# Fitting a nanobody to formyltetrahydrofolate deformylase

The surface this nanobody covers is a mostly helical patch on formyltetrahydrofolate deformylase from Gammaproteobacteria. One helical stretch presents aliphatic side chains among aspartates, a threonine and a serine, while another offers an asparagine and a lysine.

Target sequence: MHSLQRKVLRTICPDQKGLIARITNICYKHELNIVQNNEFVDHRTGRFFMRTELEGIFNDVTLLADLDSALPEGSVRELNPAGVAASSFWSPKKRIVWAIC

Starting nanobody: EVQLVESGGGLVQAGGSLRLSCAASGFTFSIYNMDWYRQAPGKQRVVVASISKNGYPAYSNSVKGRFTISRDNAKNTVYLQMNSLKPEDTAVYYCAARLLTLGEPPVYYWGQGTQVTVSS

The predicted pose of the binder on its target:
């Protein structure tokens, strides 16, 4: 398969050091180009949120497994084609952050 | 000294089941993500299933619901339970080990493969 795709990776984790570096390093090792990247921390819950728009040739299966192995327990991630709305588990209040970013 | 040895392949009729095993040695199995790939004649090698070091499984759409990946870190072994087999599942199945850590080059090991043939 040789077609380029555009997908958005959404990640929620317990906040800790090095999350951006871990996520972006995995994307790099999968030879994916980061088109846009935005993140914030919700201080009420201590959770880190990141939206990474990616372009390239995707192996979703190995990408999701690698992200699981690199992120703390309790992390969740969602990978969707670009332009697809995030699933309902992403808080409406976090929608404001996604819009700014 | 790094070895991934697949076993459990063979000839089976459509609708049947097989269980593949991949025995690993020469590296710290528990920190690697493990994959099953397959390659049909004349086709590119494609991923079938992956399981993270934490036990998180992921599957290609073509096998989701029929195949189950699992691992036993005490035995340094990854398994692929293949149910409801179709002739389209005929391929050489390869075990792979991946380690992607911050600040290090990727580490990637492959087994030699085991043939699965599904007759109609």
């Amino acid at each position: 398969m040789h077609s380029l795709q555009r997908k958005v990776l959404r990640t929620i984790c317990p906040d800790q050091k090095g999350l951006i570096a871990r996520i972006t390093n995995i994307c790099y090792k999968h030879e994916l180009n980061i088109v846009q990247n935005n993140e914030f921390v919700d201080h009420r819950t201590g959770r880190f949120f990141m939206r990474t728009e990616l372009e390239g040739i995707f192996n979703d299966v190995t990408l999701l497994a690698d992200l699981d192995s690199a992120l703390p327990e309790g992390s969740v991630r969602e990978l969707n084609p670009a332009g697809v709305a995030a699933s309902s588990f992403w808080s409406p209040k976090k929608r404001i952050v996604w819009a700014i970013c | 000294e790094v070895q991934l040895v697949e076993s459990g392949g063979g000839l089976v009729q459509a609708g049947g089941s097989l269980r593949l095993s991949c025995a690993a040695s020469g590296f710290t199995f528990s920190i690697y993500n493990m994959d099953w790939y397959r390659q049909a004649p004349g086709k590119q090698r494609v991923v079938v299933a992956s399981i993270s070091k934490n036990g998180y499984p992921a599957y290609s759409n073509s096998v989701k619901g029929r195949f189950t990946i699992s691992r036993d870190n005490a035995k340094n072994t990854v398994y692929l339970q293949m149910n409801s087999l179709k002739p389209e599942d005929t391929a050489v199945y390869y075990c792979a080990a991946r380690l992607l850590t911050l600040g290090e080059p990727p580490v990637y090991y492959w087994g030699q493969g085991t043939q699965v043939t599904v007759s109609s």

All structures and binding effects here are model predictions, so experiments might show something different. Numbering is sequential along each chain, without an antibody scheme. Each round starts from the baseline, the best design so far, and is compared with it. Changes are always in the binder, whose variable loops are called CDRs.

## Round 1: S50Y

Problem: S50 in CDR2 rests against target V61 and T62. What does S50Y do?

Solution: It brings a large predicted loss, with no reliable binding pose. The ring probably needs more room than this site offers.

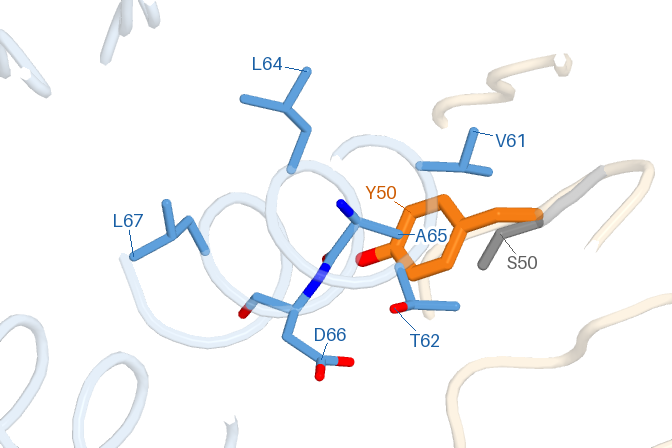
S50Y near target V61, T62 and L64 to L67, with the old side chain gray, the new one orange and target residues blue. Only one of the repeated predictions is pictured each time, with dashes for its possible hydrogen bonds; the discussion ignores those that don't recur across predictions.

## Round 2: N33S

Problem: N33 in CDR1 hydrogen-bonds to target D66 and S69. How does N33S compare?

Solution: Predicted affinity is essentially unchanged, and the baseline stays. Serine keeps only the S69 bond, while binder Q44 gains one to target H2 and the binder's K53 backbone one to target S69. The lost bond may be dispensable or compensated.

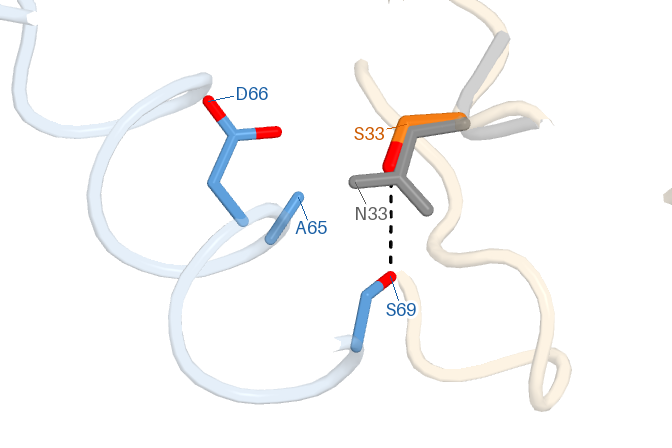
N33S beside target A65, D66 and S69.

## Round 3: S52K+L100Q+L102Q

Problem: S52 in CDR2 touches target A65 and hydrogen-bonds to D68. In CDR3, L100 meets target K29 and D66, and L102 meets target N25. What follows from S52K+L100Q+L102Q?

Solution: Predicted affinity decreases sharply, and no convincing complex forms. Crowding by lysine or poorer packing by the glutamines could be responsible.

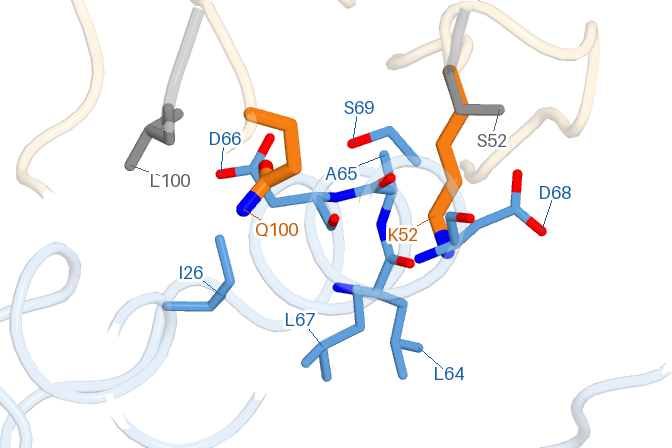
S52K and L100Q with target I26 and L64 to S69.

## Round 4: N33V+L100Y+T101E

Problem: N33 bonds to target D66 and S69, L100 lies against target K29 and D66, and the backbone of T101 in CDR3 bonds to target K29. How does N33V+L100Y+T101E fare?

Solution: It outperforms the baseline in silico and replaces it. V33 meets target A65, Y100 adds target I26 to leucine's contacts, and E101 only grazes target N25. The binder's framework lets go of target N59, while its V47 reaches target T62 and its K53 backbone bonds to target S69. Added nonpolar packing may outweigh the lost hydrogen bonds, but no single change can take the credit.

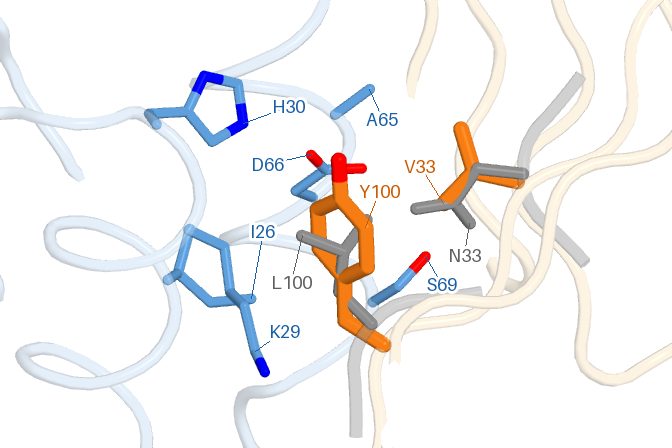
L100Y and N33V among target I26, K29, H30, A65, D66 and S69.

## Round 5: N54E

Problem: N54 in CDR2 hydrogen-bonds to the backbone and side chain of target D68. What is the effect of N54E?

Solution: The predicted effect is strongly negative, leaving the pose uncertain. Glutamate lacks the amide's hydrogen-bond donor and probably repels the aspartate.

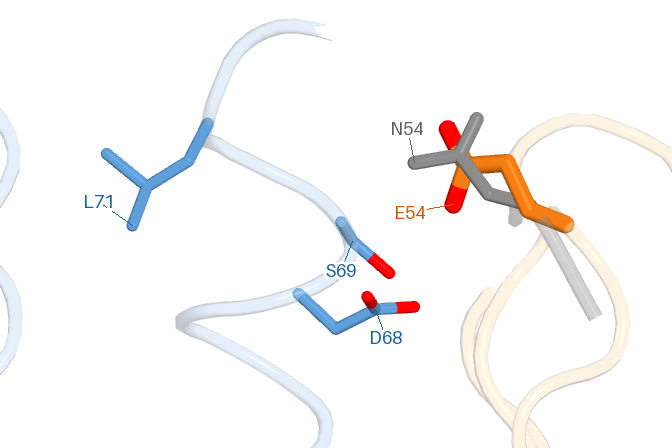
N54E near target D68, S69 and L71.

## Round 6: S50G+Y56W+R98S

Problem: In CDR2, S50 touches target V61, and Y56 target L64 and D68. R98 in CDR3 lies against target T62 and forms a salt bridge with D66. What does S50G+Y56W+R98S do?

Solution: It is predicted to weaken binding greatly, and no dependable pose emerges. Removing the salt bridge is a plausible cause, though the other changes may contribute.

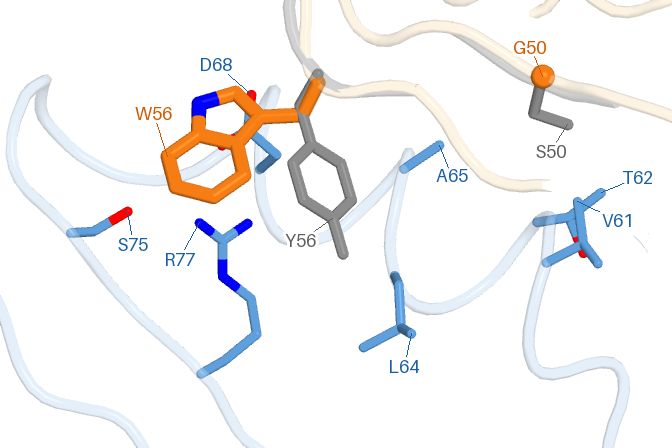
Y56W and S50G with target residues including V61, L64, A65 and D68.

## Round 7: K53E

Problem: K53 in CDR2 leans on target S69, hydrogen-bonding through both its backbone and its side chain. How does K53E compare?

Solution: The predicted loss is large, and the binder cannot be placed reliably. A negative charge probably suits the neighborhood of target D66 and D68 poorly.

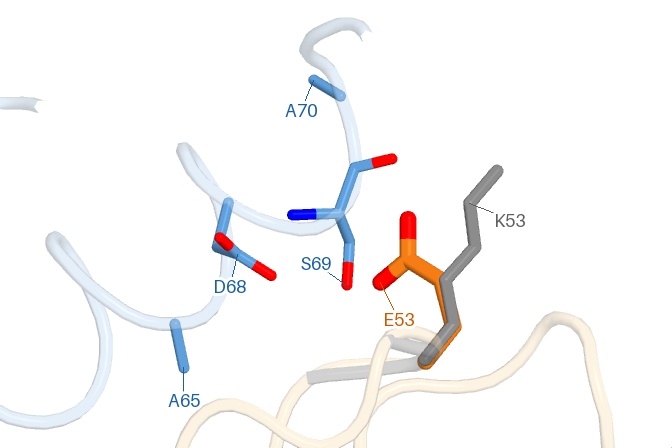
K53E beside target A65, D68, S69 and A70.

## Round 8: S50T+R98F+Y100K

Problem: S50 meets target V61, R98 target T62 and D66, and Y100 target I26, K29 and D66. What happens with S50T+R98F+Y100K?

Solution: It underperforms badly in silico, without a credible pose. The salt bridge is removed and a lysine is introduced near target K29, either of which could hurt.

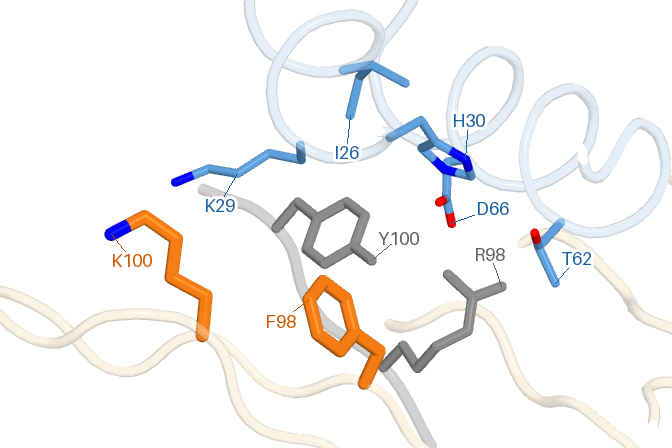
R98F and Y100K with target I26, K29, H30, T62 and D66.

## Round 9: N54T

Problem: The N54 amide engages the backbone and side chain of target D68. What does N54T do?

Solution: Predicted affinity decreases steeply. Threonine still bonds to target D68, but no longer to its backbone. Together with N54E, this suggests that asparagine's reach and donor geometry matter.

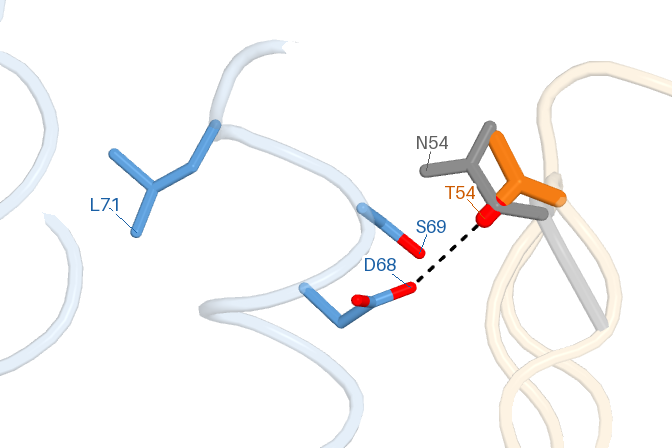
N54T near target D68, S69 and L71.

## Round 10: K53G

Problem: K53 lies along target S69 and hydrogen-bonds to it. How does K53G fare?

Solution: A large predicted loss follows, with no trustworthy pose. Repulsion alone cannot explain both this and K53E, so lysine's packing or positive charge probably helps. Glycine may also loosen the loop.

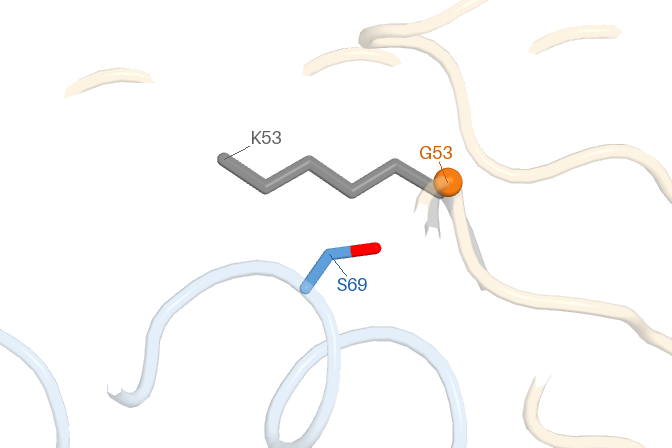
K53G beside target S69.

## Round 11: V33K+A58F+Y100R

Problem: V33 touches target A65, A58 in CDR2 touches target V61, and Y100 covers target I26, K29 and D66. What follows from V33K+A58F+Y100R?

Solution: The predicted effect is severely negative, and the complex is unresolved. Charge against target A65, bulk against V61 or repulsion from K29 could each contribute.

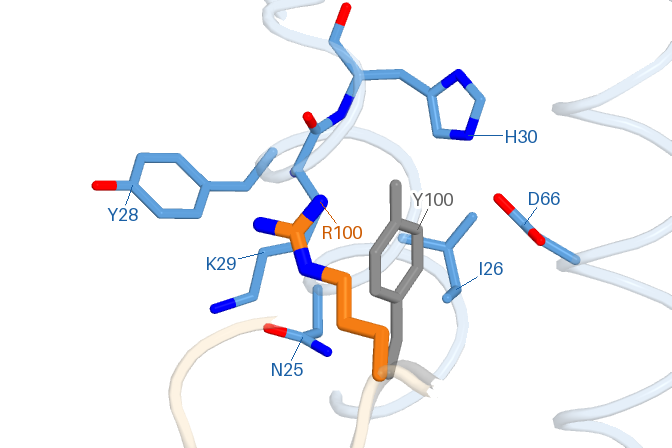
Y100R among target N25, I26, Y28, K29, H30 and D66.

## Round 12: Y108T

Problem: Y108 in CDR3 has no persistent contact with the target. What does Y108T do?

Solution: It gives a predicted gain and joins the baseline. Threonine makes no lasting contact either, so the contacts do not explain the result.

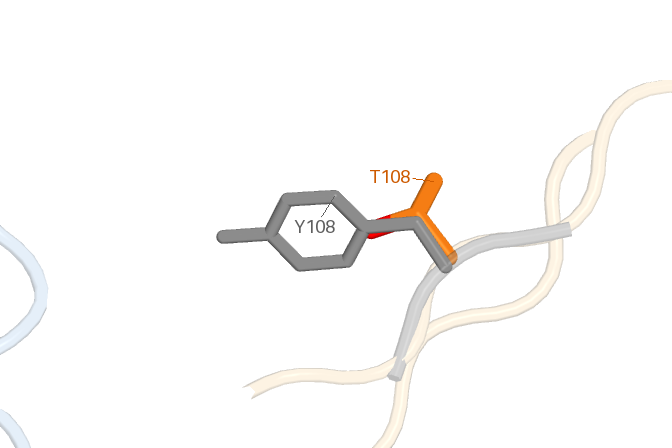
Y108T, with no target residue close enough to draw.

## Round 13: A58V

Problem: The methyl group of A58 rests on target V61. How does A58V compare?

Solution: Predicted affinity increases greatly, and the change is carried forward. V58 touches target V61, L64 and A65, probably filling nonpolar space that alanine leaves empty. Binder Y100 gains contact with target H30 and a backbone hydrogen bond to target N25. Meanwhile, binder S52 leaves target A65, binder Y56 leaves target L64, and binder K53 loses its bond to the target S69 backbone.

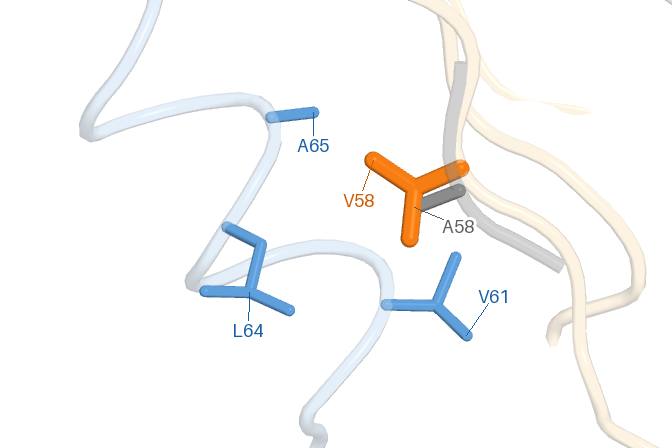
A58V with target V61, L64 and A65.

## Round 14: S52D

Problem: S52 now sits against target D68 and S69, hydrogen-bonding to D68. What is the effect of S52D?

Solution: It is predicted to weaken binding drastically, with no clear pose. Replacing a hydroxyl donor with a carboxylate likely turns a hydrogen bond into repulsion.

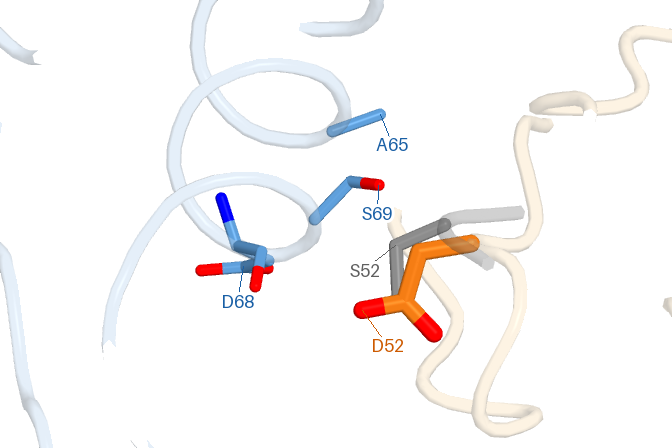
S52D beside target A65, D68 and S69.

## Round 15: L102H

Problem: L102 rests against target N25. How does L102H fare?

Solution: It underperforms in silico. Histidine merely brushes target K29. Binder Y100 reaches target S69 and A70 but loses its bond to N25, and binder S52 replaces V33 against target A65. Binder N54 also loses its bond to the target D68 side chain. Leucine may help hold CDR3 in position.

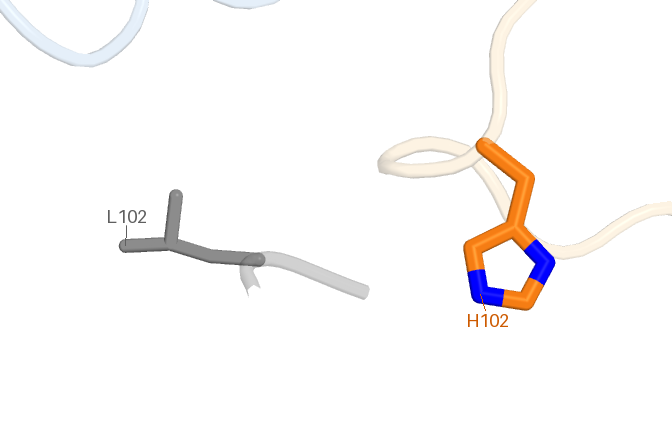
L102H, with no target residue near enough to show.

## Round 16: R98L

Problem: R98 lies against target T62 and pairs with D66. What does R98L do?

Solution: The predicted loss is large, and no reliable pose remains. Made alone, this change points to arginine's charge and reach as important, consistent with rounds 6 and 8.

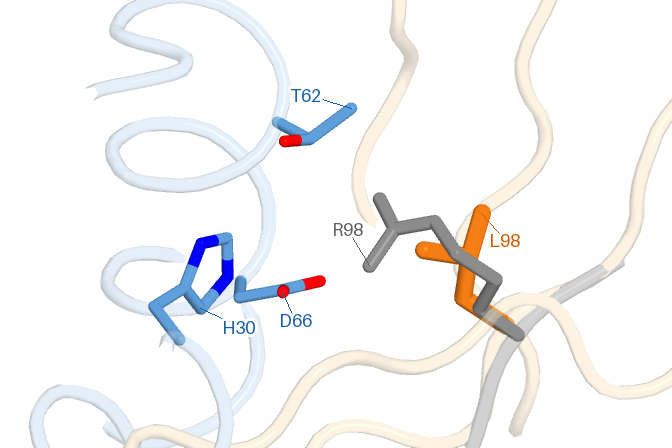
R98L near target H30, T62 and D66.

## Round 17: S50Y+R98Y+L102F

Problem: S50 contacts target V61, R98 target T62 and D66, and L102 target N25. What happens with S50Y+R98Y+L102F?

Solution: Predicted affinity decreases sharply, without a convincing complex. S50Y and the removal of R98 each give large predicted losses alone, so little can be inferred about L102F.

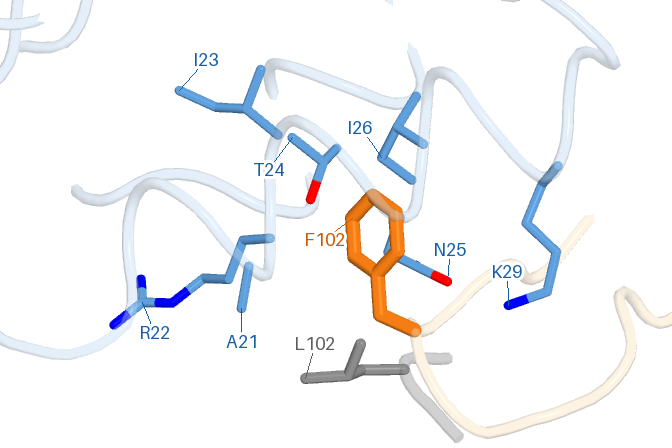
L102F with target A21 to I26 and K29.

## Round 18: E101T

Problem: In the current baseline, the E101 backbone hydrogen-bonds to target K29. How does the reversion E101T compare?

Solution: The predicted effect is negative. Threonine only skims target N25 and K29, while binder Y100 gains contact with target I26 but loses its bond to N25. Glutamate may steady the loop through attraction to target K29, although no salt bridge is seen.

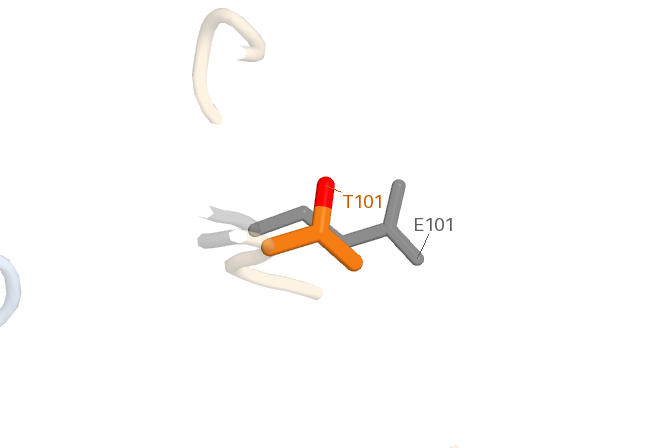
E101T, with no target residue close enough to draw.

## Round 19: V33Y

Problem: V33 sits against target A65. What does V33Y do?

Solution: It underperforms heavily in silico, leaving the binder's placement uncertain. Asparagine, serine and valine are all accommodated here, so tyrosine is probably too large.

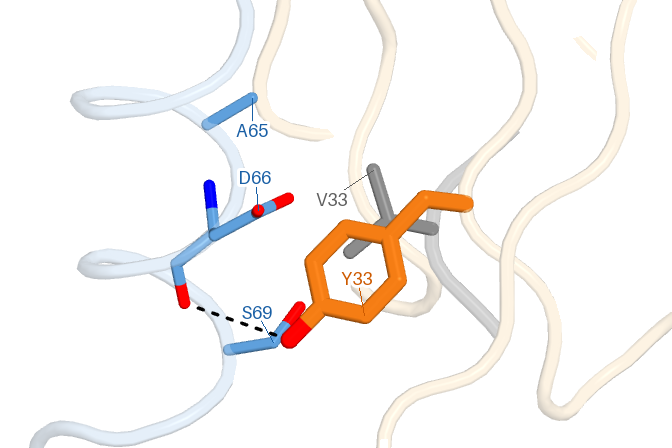
V33Y beside target A65, D66 and S69.

## The resulting design

The best design is the baseline from round 13, carrying N33V+A58V+L100Y+T101E+Y108T. Its interface is confidently modelled, and its predicted gain over the start is large.

Final sequence: EVQLVESGGGLVQAGGSLRLSCAASGFTFSIYVMDWYRQAPGKQRVVVASISKNGYPVYSNSVKGRFTISRDNAKNTVYLQMNSLKPEDTAVYYCAARLYELGEPPVTYWGQGTQVTVSS

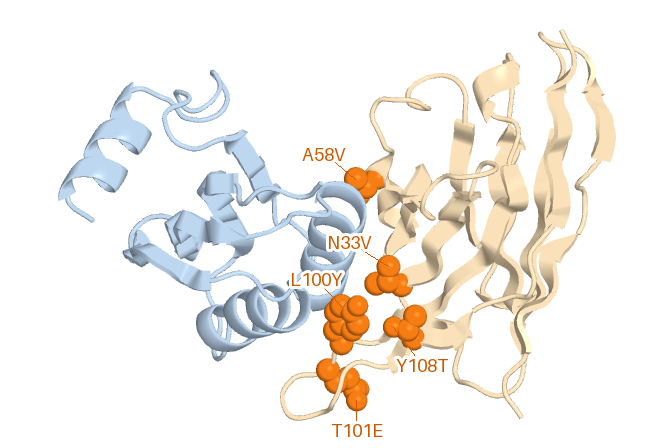
The final complex, with the target pale blue, the binder pale orange and side chains that differ from the start as orange spheres.

## What this target wants from a binder

Around target D66, D68 and S69, the predictions favor positive charges and hydrogen-bond donors: binder R98 for the salt bridge, S52 and N54 to bond to target D68, and binder K53 against target S69. Over target V61, L64 and A65, they favor compact nonpolar side chains, most clearly valine at binder position 58, with a small residue such as valine at 33 and serine retained at 50.

Along target N25, K29 and H30, the preferred CDR3 has an aromatic Y100, an acidic E101 and an aliphatic L102, although tyrosine's contribution is never isolated. Threonine is favored over tyrosine at binder position 108 for reasons the contacts do not reveal.

The predictions argue against acidic side chains at binder positions 52 to 54, bulky rings at 33 or 50, and giving up the side chains of K53, N54 or R98.